# Substitutions in a minibinder against a DUF507 domain-containing protein

The target was a DUF507 domain-containing protein from Candidatus Moranbacteria.

Target sequence: MKQADIKKSLLEELGLSGIPKEKQEQLVVKMTEVLLKRIFLETVNKLDEKNREEYAKMIENNPTPEELDEFLSSRINNYDEMINTIIENFKEEMKKKTENVN

Starting binder: QELSKSELIFEAILEFLDRETDEEEEDELDPAFKKNRKKIKEFINDNYDDFLDFFIELLEEGGSKKSKKNKKFLSKFLKLFLKKKK

The predicted pose of the binder on its target:
Amino acid sequence: MKQADIKKSLLEELGLSGIPKEKQEQLVVKMTEVLLKRIFLETVNKLDEKNREEYAKMIENNPTPEELDEFLSSRINNYDEMINTIIENFKEEMKKKTENVN
Amino acid sequence: QELSKSELIFEAILEFLDRETDEEEEDELDPAFKKNRKKIKEFINDNYDDFLDFFIELLEEGGSKKSKKNKKFLSKFLKLFLKKKK
Repeated sequence: MKQADIKKSLLEELGLSGIPKEKQEQLVVKMTEVLLKRIFLETVNKLDEKNREEYAKMIENNPTPEELDEFLSSRINNYDEMINTIIENFKEEMKKKTENVN
Repeated sequence: QELSKSELIFEAILEFLDRETDEEEEDELDPAFKKNRKKIKEFINDNYDDFLDFFIELLEEGGSKKSKKNKKFLSKFLKLFLKKKK
């Protein structure tokens, strides 16, 4: 398995590059659902009741992606870093699950 | 041999992910999120190419880069909630 170009994708690091493509896609979809759920829940948790009400009103006015990002970034301290932490923790959890399979 | 191990890894990860999406949804989730779960699957299916780019760029690059494309995708997702007219 020492071909020159070992890709460092998450699926390759988990040892899953050899399973059928349909199963790889199923897993990627499910991973994204979990990530989006975690991001949404933490975002809601970091917004107090007043900011949640303002969020709801903003959404009714069909904000642009930039307007929504600016709102969340201004109301949640280190919002971009929060998202990065969620992603990195998720990747570490997946890697730890592979350690228990042997 | 490797396929057998790969299948065990696949099942372990899938079971963990299924538990993550099914547990505690009733007591901890915003009611708007509960109503939009079906829409999340539809969103992913309707935006599959953008979803793949989001997944690849964030997870493979370590999540430290904030591309305009990934911000647009995340914002489109977050707009699913509370978009309902009265």

Binding was never measured; all structures and outcomes below are computed predictions.

1. With L17F, Y48K and F51K, the binder was predicted to bind about as tightly as the starting design, which remained the baseline. In helix 1, F17 retained the leucine's contacts with target K30, M31, V34, F90 and M94, suggesting that this largely nonpolar patch accepted a ring. In helix 3, K48 made no stable contact, while K51 kept target V29 but lost V28 and T32.

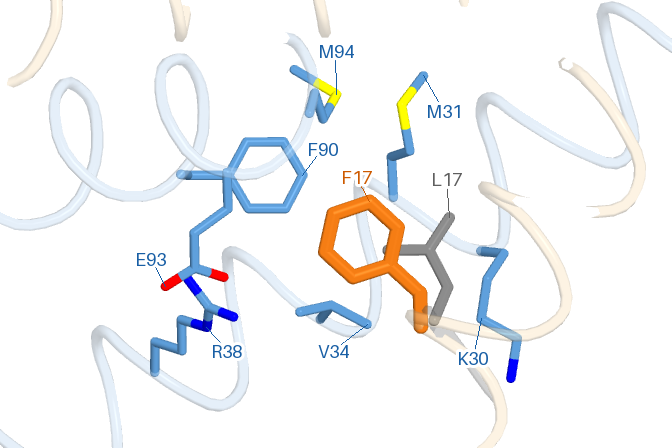
L17F beside target M31, V34, F90 and M94, with the old side chain gray, the new one orange and target residues blue. Each close-up shows one of several predicted models, with close polar atoms joined by dashes; a bond that most other predictions lack is treated as absent in the text.

2. The model suggested that K5R, F10T and L17Q left affinity lower than before. In the baseline, K5 only grazed the target's C terminus, whereas F10 covered target I19, K23 and L27, and L17 occupied the nonpolar patch. The mutant could not be placed reliably, so loss of hydrophobic packing was only an inference.

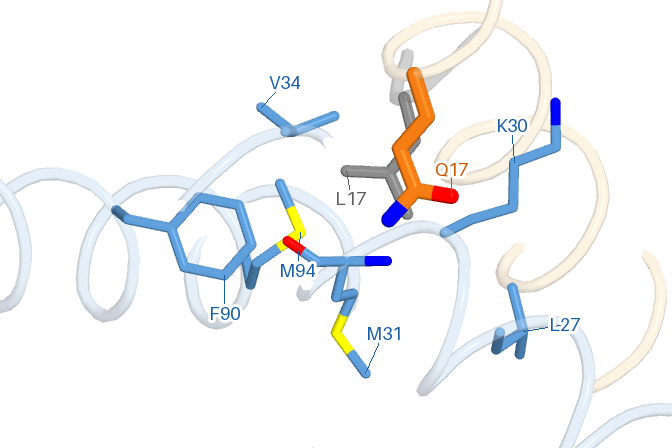
L17Q with target L27, K30, M31, V34, F90 and M94.

3. When the binder carried I9W, L17D and K66Y, its predicted affinity fell. I9 had rested against target L16, T98 and V101, while loop residue K66 had no lasting partner. No dependable pose emerged; crowding by tryptophan and a charge facing the nonpolar patch were both plausible causes.

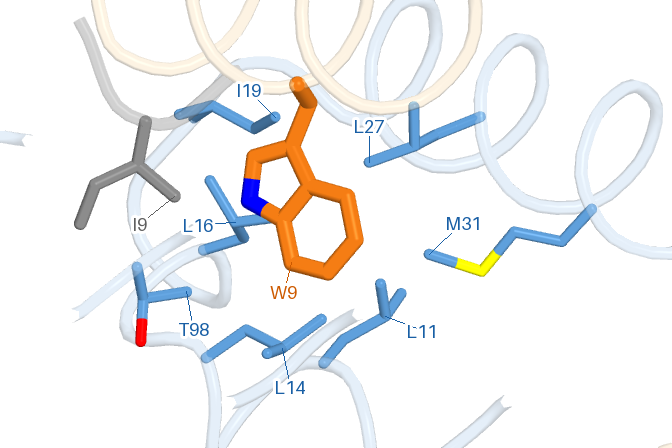
I9W overlaid on the earlier design's pose, near target L14, L16, I19 and T98.

4. For S75M and L82A, the prediction was tighter binding, and this mutant became the baseline. In helix 4, S75 had touched target P65 and hydrogen-bonded to its backbone. M75 gave up that bond but reached target L68, D69 and L72 as well as P65, and A82 settled against target I59. The broader packing probably outweighed the lost bond.

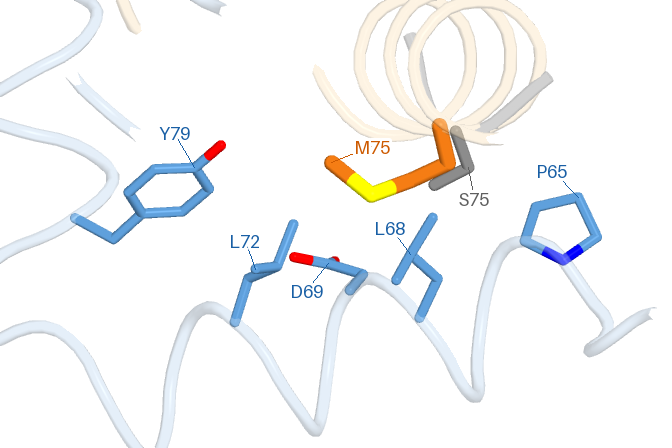
S75M among target P65, L68, D69, L72 and Y79.

5. The model indicated that S6M, K41H and F81V left affinity where it was, and they were not retained. M6 exchanged a hydrogen bond to the target G15 backbone for packing against G18 and I19. H41 met target V29 instead of skimming E33, and V81 preserved the contact with target F40. These exchanges may have balanced out.

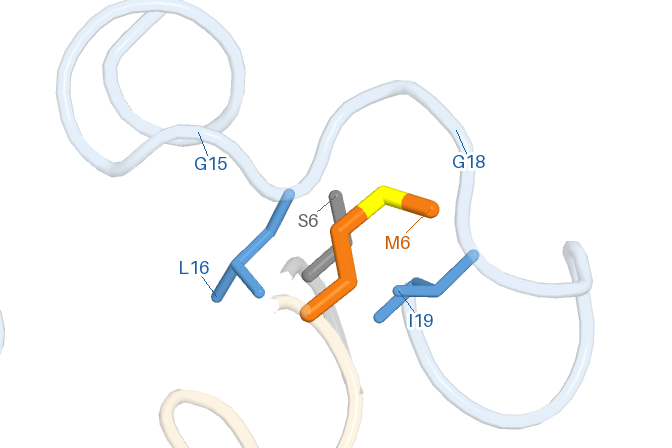
S6M beside target G15, L16, G18 and I19.

6. Once the binder carried E24Q, L58V and K83L, its predicted affinity rose, and all three entered the baseline. K83, in the C-terminal loop, had scarcely reached the target; L83 lay against target F40, V44, R52 and Y55, a surface suited to a nonpolar side chain. Q24 remained unengaged and V58 kept target I87, making K83L the likeliest contributor, although it was not tested alone.

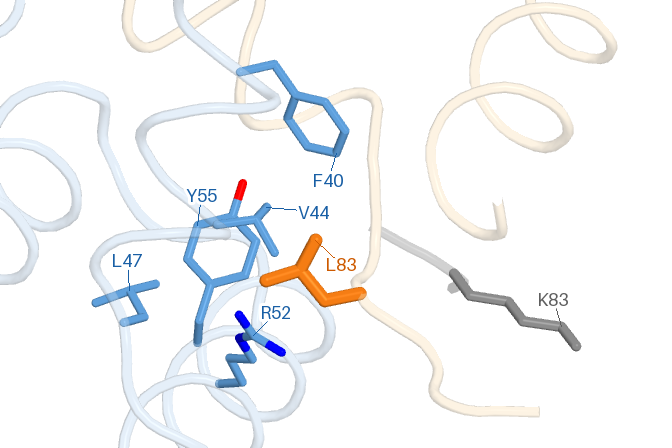
K83L with target F40, V44, R52 and Y55, the old binder overlaid on the new pose.

7. With F51A and F55I, the binder was predicted to bind more tightly, and the pair was carried forward. A51 kept only target T32, releasing V28 and V29, while I55 held target M31 and traded V28 for T32. Removing the bulky rings from helix 3 may have let neighboring helices settle, since binder L14, T21 and F43 gained target K30, E33 and L36, respectively.

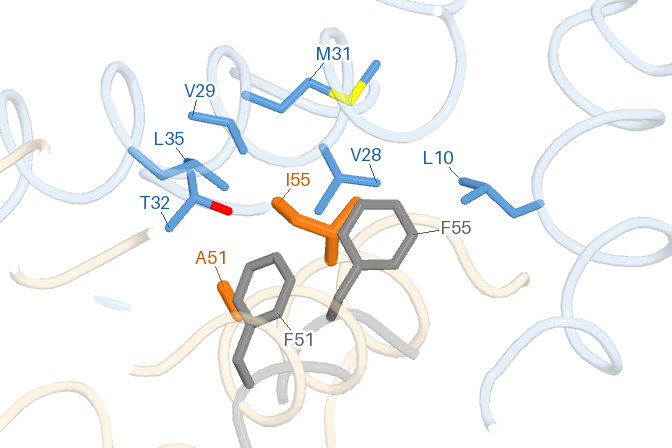
F55I and F51A facing target V28, V29, M31 and T32.

8. According to the model, D18E and R37G left affinity about the same, so the baseline stood. E18 lost the aspartate's salt bridge to target K30. G37 removed a salt bridge to target E33, but also a positive charge close to K30. Relief of that repulsion and new packing elsewhere possibly offset the losses.

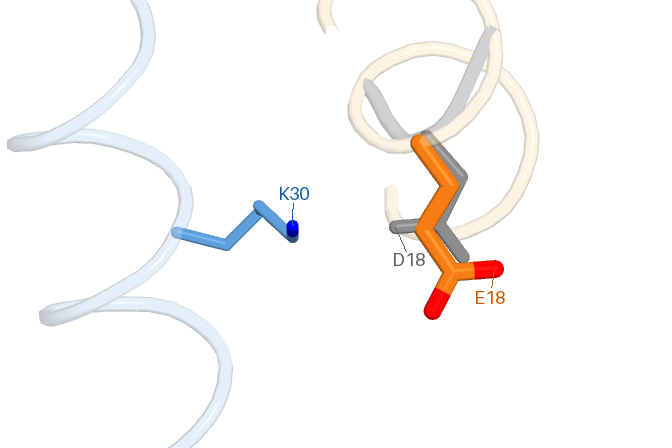
D18E next to target K30.

9. When the binder carried F10M and K85W, its computed affinity held steady, and neither was kept. M10 retained target I19 and K23 but lost L27. W85 added target F40 and R52 to the existing V44 contact, perhaps to little effect because binder L83 already used that surface.

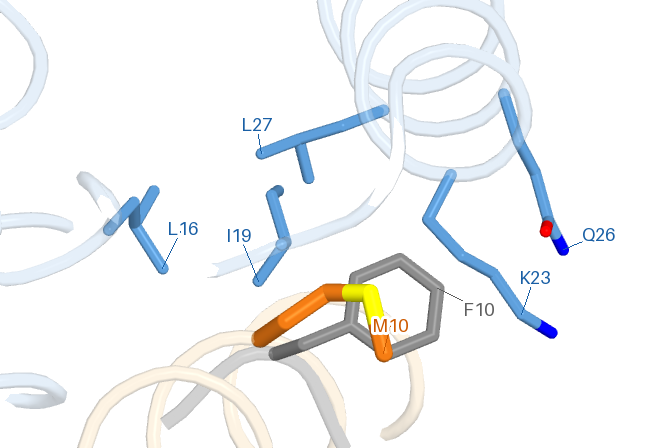
F10M with target L16, I19, K23, Q26 and L27.

10. For F10W, Y48F and I55Y, the prediction was looser binding. W10 added target Q26 and a hydrogen bond to the K23 backbone, but F48 lost target M1, E25 and V28, keeping only V29. Binder Y55 exchanged target T32 for L10 and V28, and nearby A51 and L52 also lost packing. Disturbance of helix 3 may have outweighed the gains in helix 1.

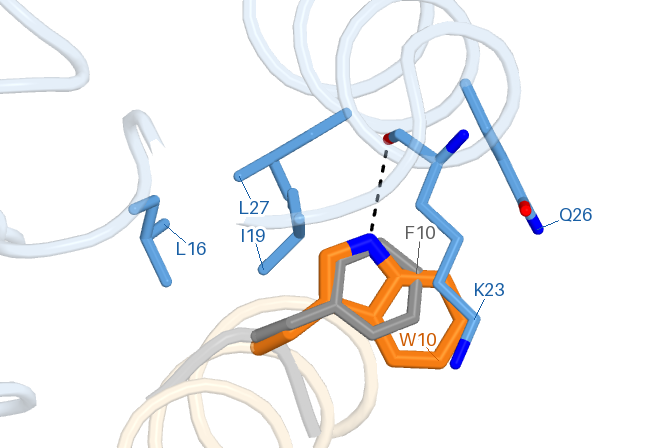
F10W beside target I19, K23, Q26 and L27.

11. The model suggested that Q24Y, K66L and K72R left affinity higher than before, and they joined the baseline. Unlike the glutamine, Y24 reached target K37 and L41. L66 moved from the target's polar D80 and N84 to nonpolar I87, and R72 added a salt bridge to target E66 while retaining P65. Each change made chemical sense, but their contributions could not be separated.

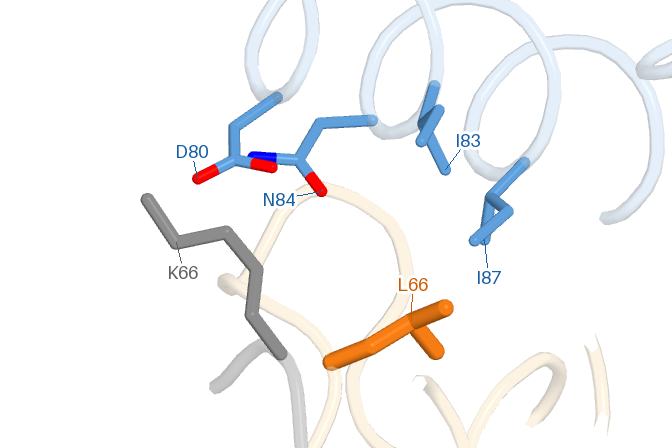
K66L near target D80, I83, N84 and I87.

12. When the binder carried I44R and F73I, its predicted affinity fell sharply. In helix 2, R44 formed a salt bridge with target E33 but lost T32. In helix 4, F73 had covered target T32 and L36, whereas I73 made no stable contact. The new charge pair apparently could not replace the packing lost around target T32.

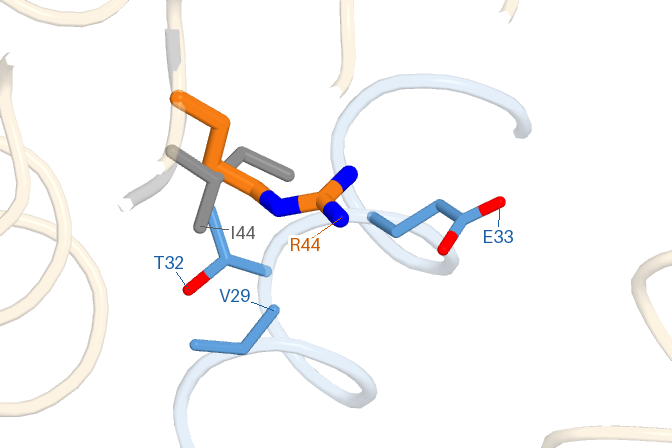
I44R facing target V29, T32 and E33.

13. With F10D and L29G, the binder was predicted to bind more loosely. D10 kept target I19 but lost K23 and L27, as might be expected when a short, charged group replaced a ring. Binder L29 had only brushed target L41, so G29 sacrificed little contact, although glycine could have destabilized helix 2.

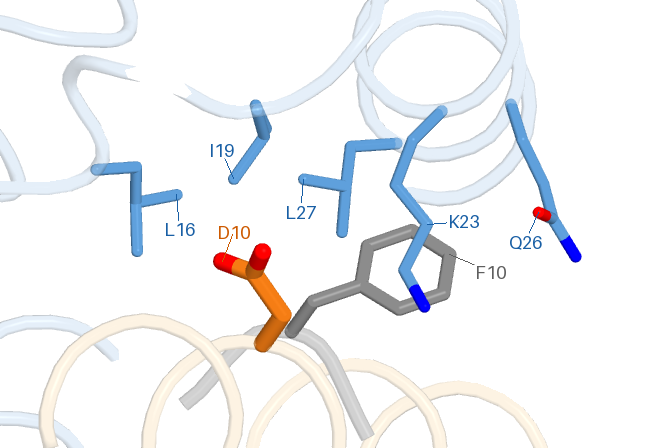
F10D near target L16, I19, K23 and L27.

14. The model indicated that L14F, E20D and L52F left affinity below the baseline. F14 spread from target K30 onto Q26 and L27. The shorter D20 kept its salt bridge to target R38 without the accompanying packing, and F52 held target V28 but lost K7. The added aromatic surface seemingly failed to compensate.

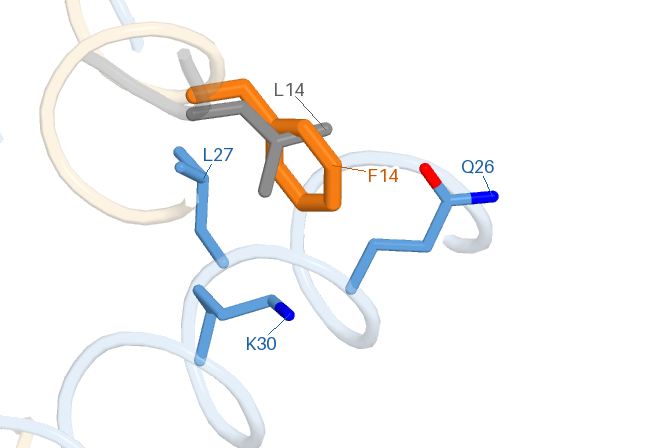
L14F beside target Q26, L27 and K30.

15. When the binder carried L17D, L29G and K71R, its computed affinity dropped. D17 lost target K30, M31, V34 and F90, and G29 had no stable partner. R71 kept its salt bridges to target D69 and D80, exchanging contact with I83 for a hydrogen bond to S73. Withdrawal from the nonpolar patch was the likeliest cause, consistent with mutants 2 and 3.

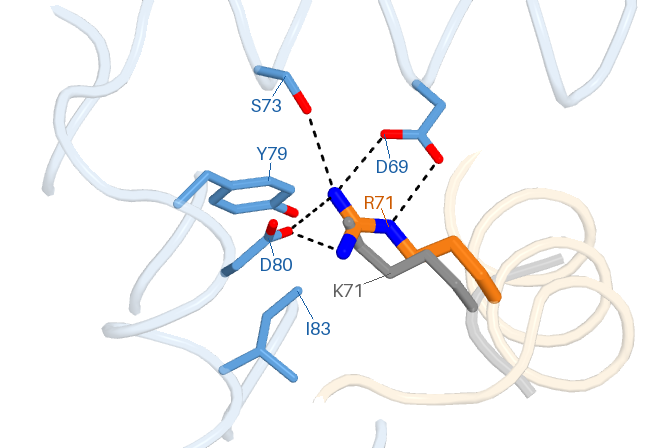
K71R among target D69, S73, Y79, D80 and I83.

16. For E23K, K41I and S64T, predicted binding was much like that of the baseline, which was retained. Binder K23 stayed unengaged, I41 gained target E33, and T64 only skimmed target N84 and E88. These positions appeared peripheral, and contacts elsewhere were both gained and lost.

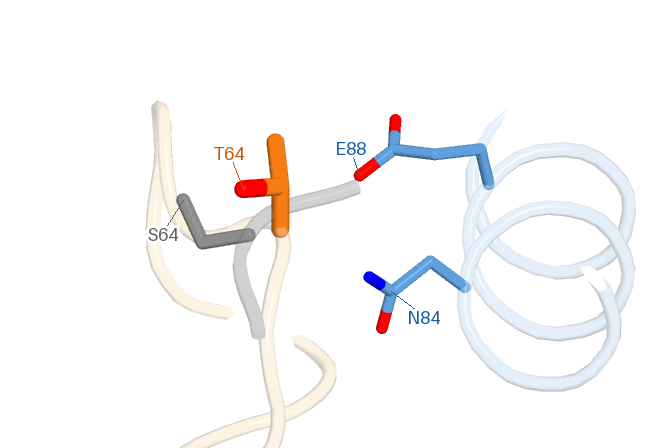
S64T near target N84 and E88.

17. According to the model, F16I and S64T left affinity lower than before. F16 had spanned target E93, M94 and K97, whereas I16 reached only K97. T64 again made only glancing contact and had been tolerated in mutant 16, which pointed to loss of the broad ring as the probable cause.

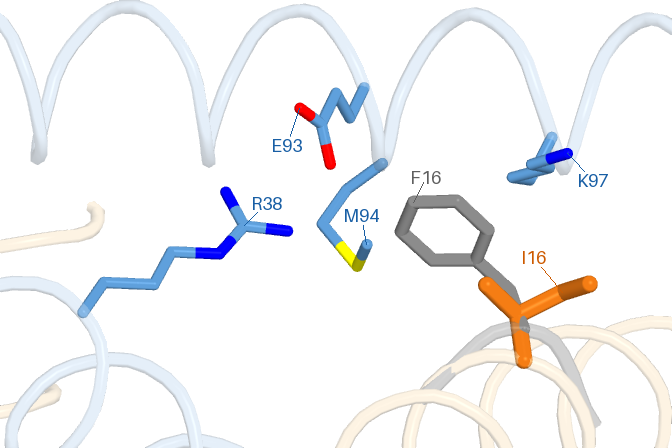
F16I with target R38, E93, M94 and K97.

18. Once the binder carried L8Y and L59D, its predicted affinity declined. Y8 preserved the contact with target V101. L59 had nestled against target L10, K91 and M94, with a backbone hydrogen bond to K91, but D59 hardly reached even that lysine. The site seemed to need nonpolar bulk more than an opposite charge.

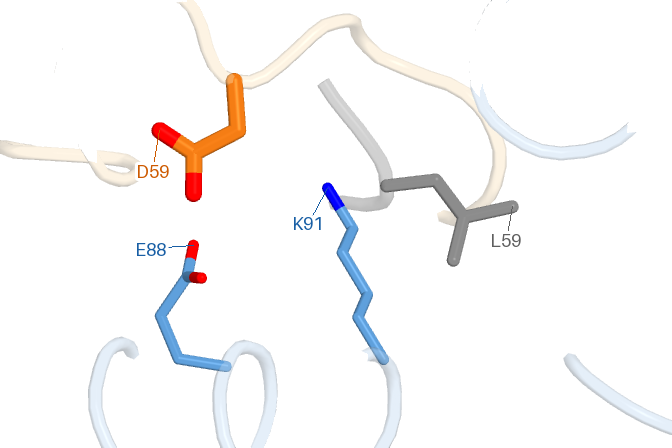
L59D near target E88 and K91, the old binder overlaid on the new pose.

19. With K71H and K76E, the binder was predicted to bind much as the baseline did, and neither was adopted. H71 replaced salt bridges to target D69 and D80 with a hydrogen bond to D69, and lost I83. E76 still touched target P65 despite the charge reversal. Positive charge at these positions therefore appeared dispensable.

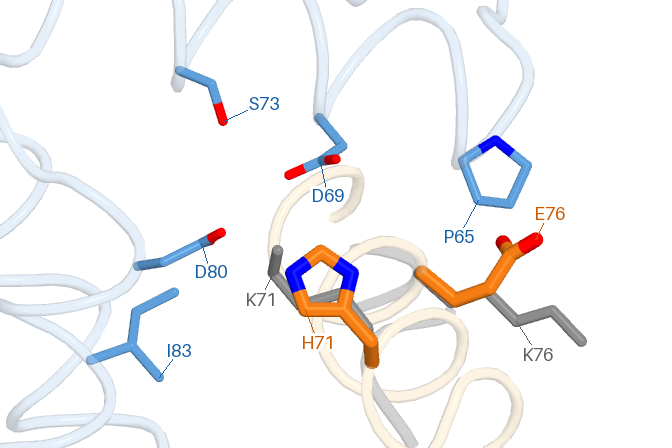
K71H and K76E with target P65, D69, S73, D80 and I83.

The best design was mutant 11, which was predicted to bind far more tightly than the start and had a confidently modelled interface. It carried E24Y, F51A, F55I, L58V, K66L, K72R, S75M, L82A and K83L.

Final binder: QELSKSELIFEAILEFLDRETDEYEEDELDPAFKKNRKKIKEFINDNYDDALDFIIEVLEEGGSKLSKKNKRFLMKFLKLFALKKK

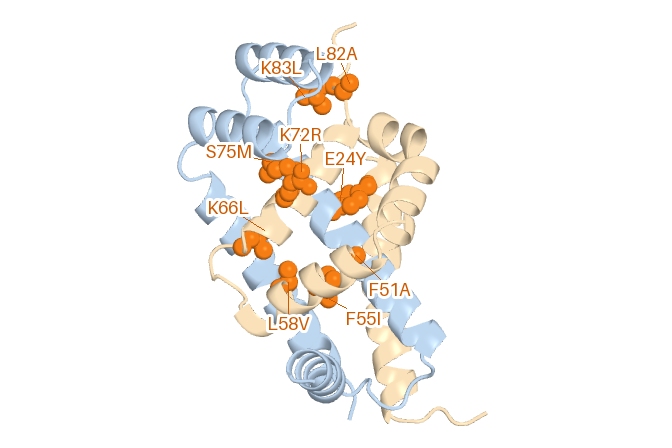
The final complex, with the target pale blue, the binder pale orange and side chains that differ from the start as orange spheres.

Because substitutions were always made together, the preferences of individual positions remained inferences. The predictions favored broad nonpolar contact with the target's helices. In binder helix 1, this meant leucine or phenylalanine at 17 against target M31, V34 and F90, phenylalanine at 16 against target M94, and phenylalanine or methionine at 10 against target I19 and K23. Elsewhere they favored binder I44 and F73 around target T32, L59 against target L10 and M94, and the smaller A51 and I55 in helix 3. Higher predicted affinity also accompanied binder M75 reaching target L68 and L72, L83 covering target F40, V44 and Y55, and the combination of Y24, L66 and R72.

The predictions disfavored polar or charged residues at binder positions 10, 17 and 59, isoleucine in place of the ring at 16, and, most strongly, I44R together with F73I. Several salt bridges could be lost at little predicted cost, and larger aromatic residues brought no consistent gain. Above all, the model favored nonpolar side chains sized to fit the target's hydrophobic patches.